Side-chain replacements in a minibinder for an SRPBCC family protein

Our target is an SRPBCC family protein from Actinomycetes.

Target sequence: MSEILVEETVDRPIGAVWAVVSDVTGHRLPLTHVTTDPGEPGVGWRFAGVTALGPLRFTDSMVVTRWTPPSPERPDYAEYAVVKTGRLLSGWAEVTLESVAAARTTVRWREEIVVHPYALGRLAAPLTDRAVRAMFRRAVAEMLSRA

Starting minibinder sequence: NDDDEPVTDEEIKERLKLVDILFKVLKTLEKQTDDKELLSIIKAFKKILKIIKKFIDKFTKKQFKGFLNFILLVVQLFIKLVKEELEKKKKKKN

In silico complex, binder last:
């Protein structure tokens, strides 16, 4: 429903930060494992996070819509974007990296999560968004600590 | 609705037991922190769990089970992360 933004600046070069954030299998969320398409990430590449405990499970399915590593043409910028394609979870995410100095990178992670059925998702969102933001900020911070 | 099978008494009982357990764990965690952000989230999840409990028959129907599973797992993930944070603070100090 509402957009979630996590912004962090780390004392690491953009290439190191990219290596960490672009590795979708490197998430350290509990109870969650990631499945991916074969091959290298790029537009059209799919992946999913599966969170499960006993008989409970949910899947967050995604397809990459943009994939721009740092390059000689744009050495101080990188991004990727996904759309969520599941029946339970839809929405999008966008991750951008900008060099603010040679060894200092700002990460912006923007995400919208729409939980279905839509009416229930809307009713729960004001309460769940705070939890999701807190867990997401912690996950991003933990991920960036490995850069 | 023909593709909605009746929810069994055992399934309802199982979900109610989990809701009660999660609510009790959240009450305990509420007493273990004075962090305003964590307290706000704990209180929000307690409210959601109360609503789920009140309408458990509806939430265990086939078309709503995915949403129920999502909420229950998110609460469990949140609890796990909060417990890890509290244990980290204990190790760092004492």
């Amino acid at each position: 429903m509402s957009e979630i933004l996590v912004e962090e600046t780390v004392d690491r070069p953009i290439g190191a930060v990219w290596a960490v954030v672009s590795d979708v299998t490197g998430h350290r969320l509990p109870l969650t494992h990631v499945t991916t398409d074969p091959g290298e990430p790029g537009v059209g590449w799919r992946f999913a996070g599966v969170t499960a405990l006993g008989p409970l499970r949910f899947t967050d399915s995604m397809v990459v819509t943009r994939w721009t590593p740092p390059s000689p043409e744009r050495p101080d910028y990188a991004e990727y974007a996904v759309v969520k394609t599941g029946r339970l979870l839809s929405g999008w995410a966008e991750v951008t990296l900008e060099s603010v100095a040679a060894a200092r990178t700002t990460v912006r992670w923007r995400e919208e999560i729409v939980v279905h059925p839509y009416a229930l998702g809307r009713l729960a969102a004001p309460l769940t968004d705070r939890a999701v933001r807190a867990m997401f900020r912690r996950a991003v911070a933990e991920m960036l600590s490995r850069a | 609705n023909d593709d909605d099978e009746p929810v069994t008494d055992e399934e309802i009982k199982e979900r109610l037991k989990l809701v009660d357990i999660l609510f009790k764990v959240l009450k305990t965690l509420e007493k273990q922190t004075d962090d305003k952000e964590l307290l706000s989230i704990i209180k929000a999840f307690k409210k959601i769990l109360k609503i789920i409990k009140k309408f458990i028959d509806k939430f265990t129907k086939k078309q709503f089970k995915g949403f129920l599973n999502f909420i229950l797992l998110v609460v469990q993930l949140f609890i796990k992360l909060v417990k890890e944070e509290l244990e980290k603070k204990k190790k760092k100090k004492n």

Every structure and every effect on binding here is a computed prediction, and none is a measurement.

We begin with the starting design as our template, meaning the best design so far, and make the binder replacements E14R+F67K. Predicted affinity is far lower. In the template, E14 only brushes the target's P55, while F67, on the binder's third helix, rests against the target's V115, L120 and A124. The variant cannot be placed reliably, so we have no new contacts to read. Putting a charged lysine against that nonpolar patch is a likely cause, though both replacements could contribute.

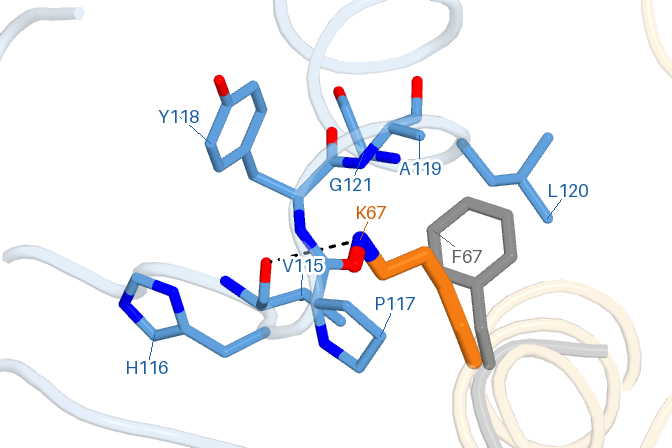
Binder replacement F67K, with the old side chain in gray, the new one in orange and target residues, including V115, P117 and L120, in blue. These views use one predicted model apiece and draw its polar contacts as dashes; the text goes by what most predictions agree on, which may be fewer bonds.

From the same template we try F45R+F67L, and again predicted affinity drops a long way. The binder's F45, on the second helix, lies against the target's A131, a small nonpolar residue with little to offer an arginine. Leucine keeps position 67 hydrophobic but gives up the broad ring. No dependable complex emerges, and we cannot say which loss matters more.

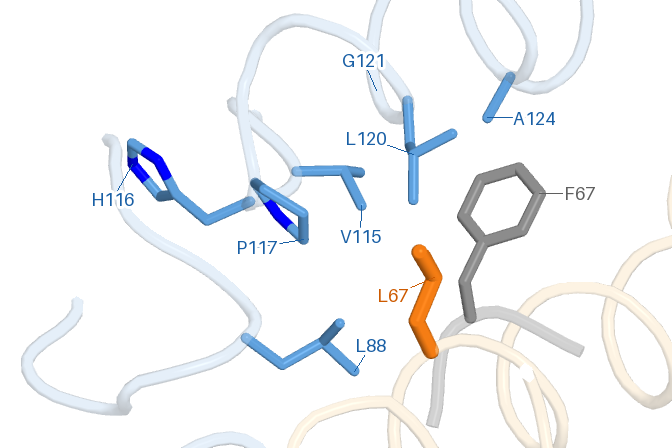
Binder replacement F67L beside target residues including V115, P117, L120 and A124.

The next step, F59M+L73E, gives much lower predicted affinity. The binder's F59 only grazes the target's L120, but L73 nestles among the target's strand residues A52, L53, L56, R57 and F58. The variant has no trustworthy placement. My suspicion falls on the glutamate, since burying a carboxylate means stripping away its water, but this pair does not isolate it.

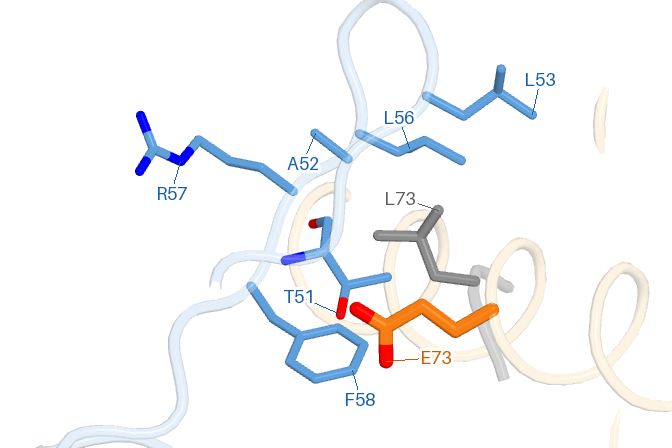
Binder replacement L73E, laid onto the template's pose, with target residues including A52, L53, L56 and F58.

With F67R+L81P, predicted affinity is far below the template's. Arginine brings a charge to the binder position facing the target's V115, L120 and A124. Proline replaces a leucine that touches the target's M135 and R138, and it lacks the backbone hydrogen that a helix uses for bonding. Either could explain why the prediction finds no convincing arrangement, and we keep the starting design.

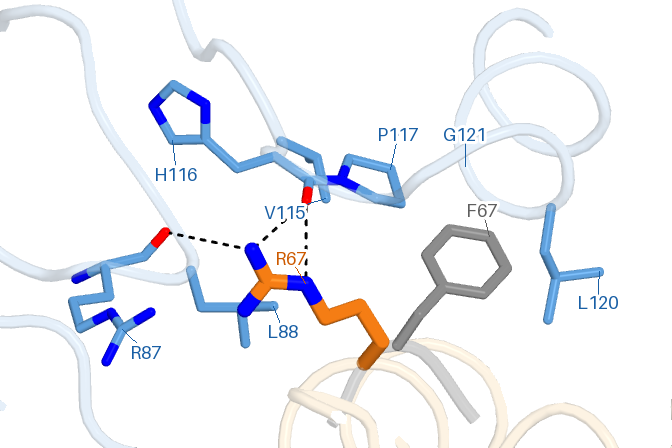
Binder replacement F67R near target residues including L88, V115, P117 and L120.

Now we make F70V on its own, and predicted affinity is higher. The phenylalanine touches the target's F58, L88, L89 and V115, and valine keeps all of these except L89. Elsewhere, the binder's D35 gains a salt bridge to the target's R138, while the binder's E37 meets the target's A134 and pairs with R137. Perhaps the smaller hydrophobic side chain lets the whole binder settle more comfortably. This variant becomes the template.

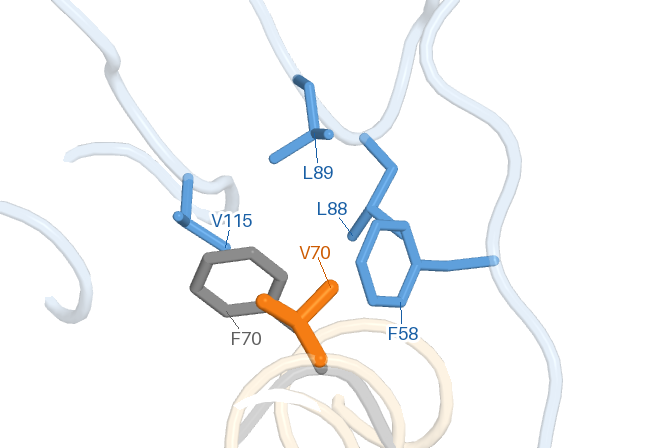
Binder replacement F70V among the target's F58, L88, L89 and V115.

On that template, K91A leaves predicted affinity essentially unchanged. Position 91 lies toward the end of the binder's third helix, and neither lysine nor alanine holds a lasting contact with the target. A salt bridge appears between the binder's D4 and the target's R87, with no evident benefit. We do not carry the alanine forward.

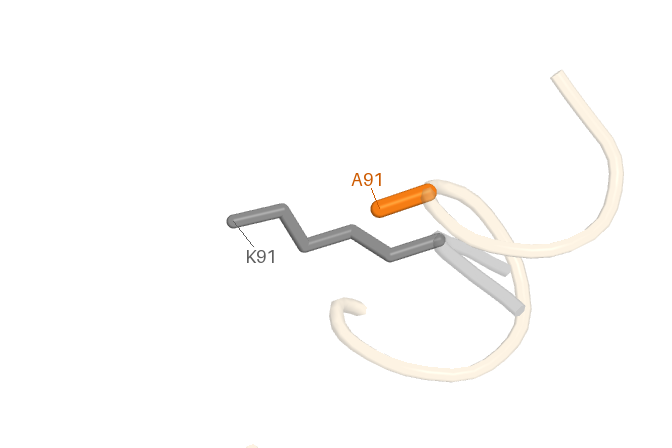
Binder replacement K91A, with no target residue near enough to draw.

Next comes S40D+L81F, for which predicted affinity is lower. On the binder's second helix, S40 hydrogen bonds to the target's R130, and aspartate turns that into a salt bridge. L81 in this template hardly reaches the target's R138, whereas phenylalanine lies against both M135 and R138. That sounds attractive, and the binder's F67 and Q76 gain contacts too. But its R15 and L72 leave the target's L56, and its N69 loses a hydrogen bond to the backbone of the target's R57. Those losses may outweigh the gains, and the template stays.

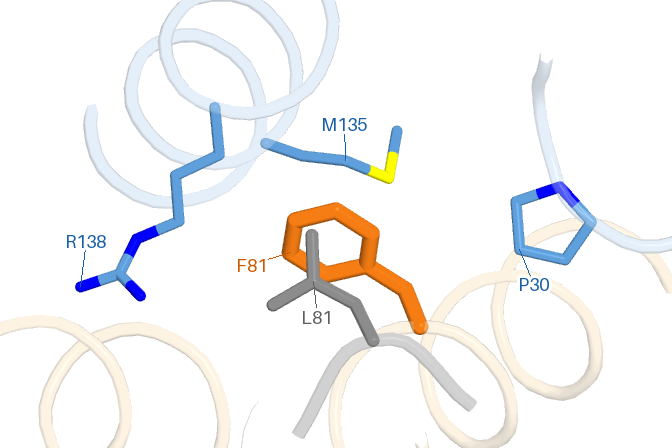
Binder replacement L81F with the target's P30, M135 and R138.

We then try D35W, which lowers predicted affinity sharply. D35 sits in a binder loop and forms a salt bridge with the target's R138. Tryptophan removes the negative charge and adds considerable bulk. Either might be the trouble, but the modelled complex is too uncertain to tell us.

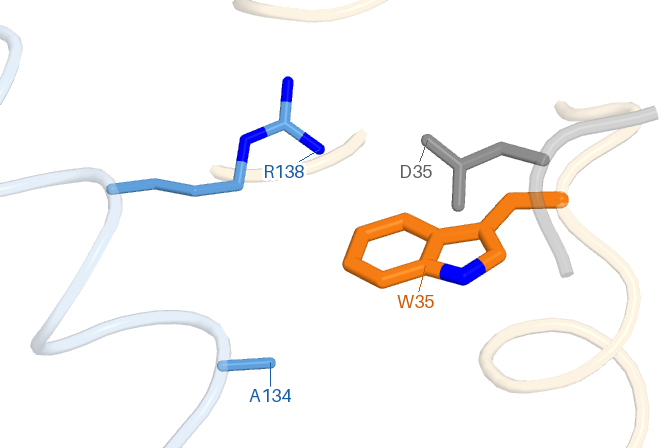
Binder replacement D35W near the target's A134 and R138.

For D3W+L38E, predicted affinity is also far lower. D3, in the binder's opening loop, has no steady partner, while L38 on the second helix leans on the target's R138. You might expect glutamate to pair with that arginine, yet no reliable bound arrangement appears. The leucine may matter for nonpolar packing, although we cannot separate its loss from the added tryptophan.

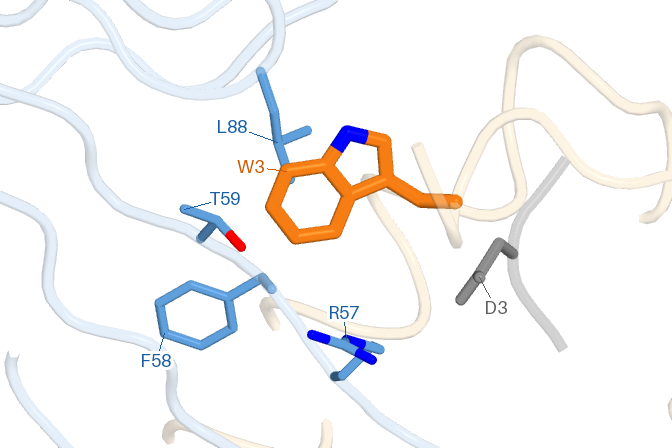
Binder replacement D3W, superimposed on the template's pose, with the target's R57, F58, T59 and L88.

Still working from the F70V template, we make N1D+L81F, and predicted affinity rises. Binder position 1 has no stable target contact before or after. At position 81, a glancing touch on the target's R138 becomes packing against A134, M135 and R138, where a flat ring can suit both the methionine and the long arginine side chain. The binder's L18 gains contact with the target's L56, its F45 with L127, and its E84 forms a salt bridge to R138, while its D35 and E37 lose their earlier contacts. It is tempting to credit the phenylalanine, but that same replacement accompanies a decline when paired with S40D. We carry both replacements forward and credit the pair.

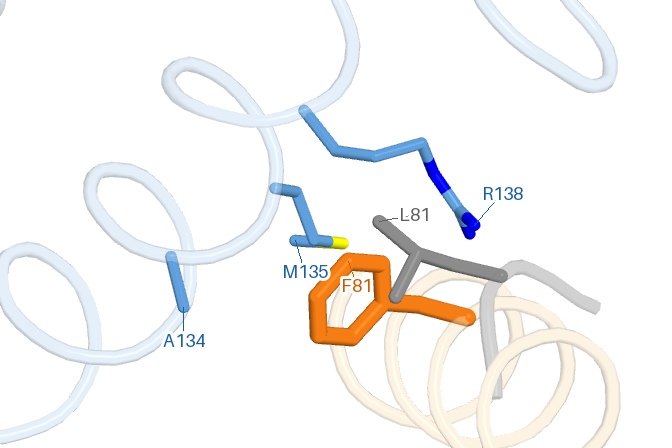
Binder replacement L81F against the target's A134, M135 and R138.

From this new template, D3Y gives much lower predicted affinity. The aspartate has no lasting target contact, whereas tyrosine reaches the target's R87 and L88. The binder's E37 regains its salt bridge to the target's R137, and its F78 meets M135, but its F45 leaves the target's L127 and its E84 leaves R138. These mixed changes do not readily explain so large a fall.

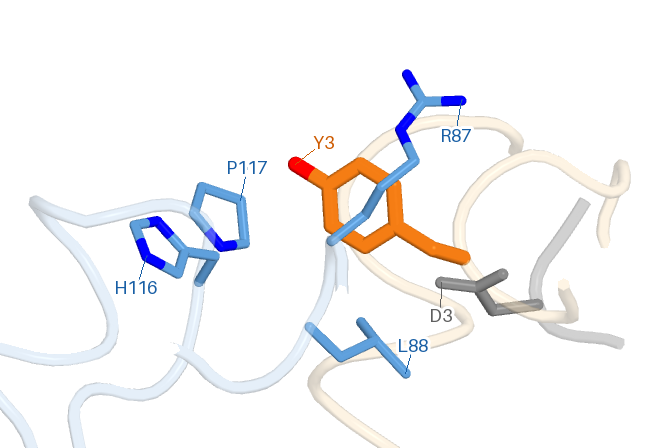
Binder replacement D3Y beside the target's R87, L88, H116 and P117.

The step D1N+F59V takes predicted affinity far below the template's. It restores the binder's original first residue and shrinks a second-helix side chain that only skims the target's L120. The variant has no credible placement, and such slight contacts cannot account for that. F59 might help support the binder's own fold, but that is a guess.

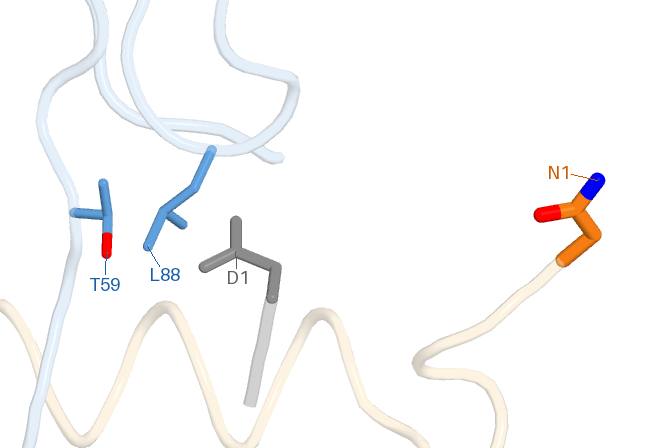
Binder replacement D1N, laid onto the template's pose, with the target's T59 and L88.

When we make I41Y+E85G, predicted affinity falls steeply. The binder's I41 fits against the target's L127, R130 and A131, and tyrosine loses L127. Glycine removes the salt bridge from the binder's E85 to the target's R138 and may also loosen the third helix. New contacts form at the binder's R15, I48 and I51, but its L18 leaves the target's L56 and its F64 leaves P117 and L120. The disturbance seems to spread well beyond the replaced residues.

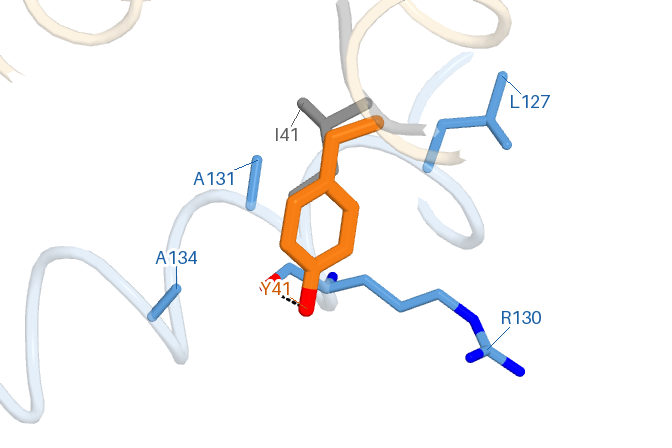
Binder replacement I41Y facing the target's L127, R130, A131 and A134.

Now consider N69I, where predicted affinity is far lower. The asparagine, on the binder's third helix, hydrogen bonds to the backbone of the target's R57. An isoleucine side chain cannot do that. It touches the target's F58 and L88 instead, and the binder sits differently. I infer that the hydrogen bond helps position the binder along the target's strand, so we keep the asparagine.

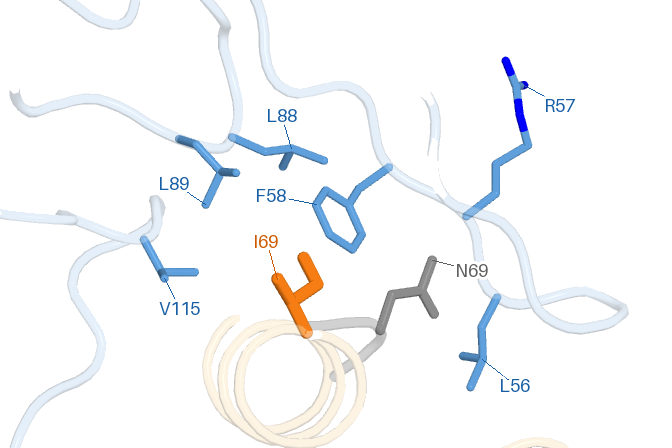
Binder replacement N69I with target residues including R57, F58 and L88.

The pair R15L+I48W brings a large drop in predicted affinity. In the template, R15 on the binder's first helix lies against the target's L56, and I48 on the second helix meets the target's L127. The prediction cannot settle where this variant belongs. Tryptophan may be too bulky for the space, or losing the arginine may matter.

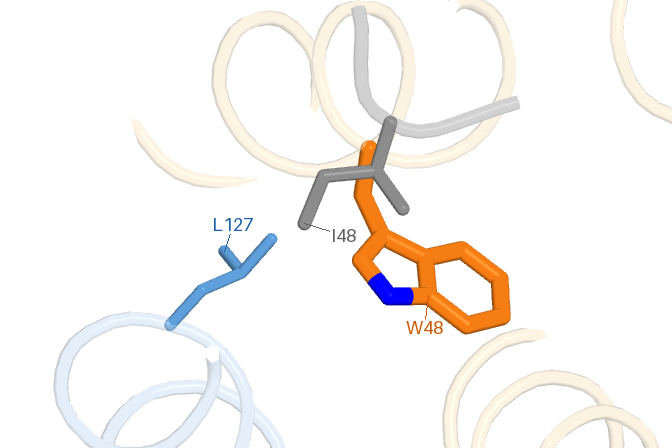
Binder replacement I48W, overlaid on the template's pose, with the target's L127.

On the same template we make I48L+L68F, and predicted affinity comes out higher. Leucine at binder position 48 keeps the contact with the target's L127, using a differently branched side chain of the same size. Position 68, on the third helix, has no steady target contact either way, and the binder's R15 lets go of the target's L56. The contacts do not explain the gain, though better packing within the binder is possible. Both replacements join the template.

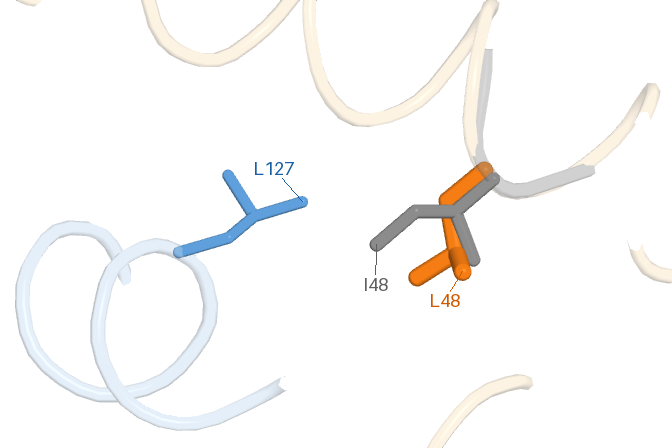
Binder replacement I48L next to the target's L127.

That gives us our best design overall, N1D+I48L+L68F+F70V+L81F, with a confidently modelled interface and far higher predicted affinity than the start.

Final minibinder sequence: DDDDEPVTDEEIKERLKLVDILFKVLKTLEKQTDDKELLSIIKAFKKLLKIIKKFIDKFTKKQFKGFFNVILLVVQLFIKFVKEELEKKKKKKN

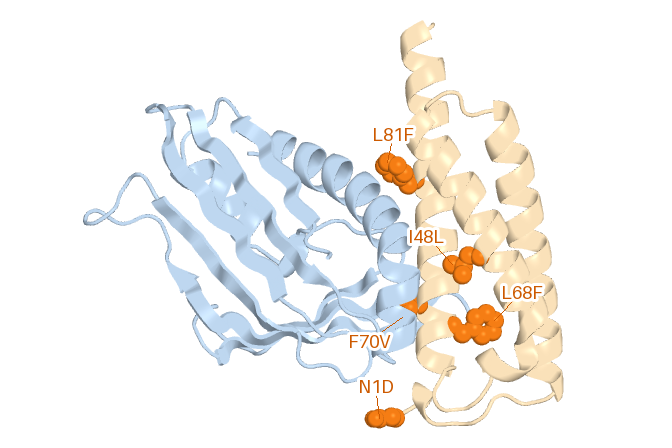
The whole final complex, with the target in pale blue, the binder in pale orange and side chains that differ from the start as orange spheres.

So what does this target want from a binder? The predictions favor a hydrophobic face along the binder's third helix. F67, with nearby F64, covers the target's patch around P117 and L120. A compact V70, preferred over phenylalanine, meets the target's F58, L88 and V115. The binder's L72 and L73 lie on the target's strands around L56, and its L77 and F81 reach the target's M135. From the second helix, I41, A44, F45 and L48 supply nonpolar packing around the target's L127 and A131.

Around that face, the predictions favor a hydrogen-bonding asparagine at binder position 69 and acidic side chains near the target's arginines. In the final model, the binder's E84 and E85 pair with the target's R138, and its D1 and D4 with R87. Isoleucine at binder position 69, tyrosine at 3 and tryptophan at 35 are each disfavored alone. On the weaker evidence of paired replacements, the predictions also advise against charges in the hydrophobic face, large rings at 41 or 48, and proline or glycine in the third helix.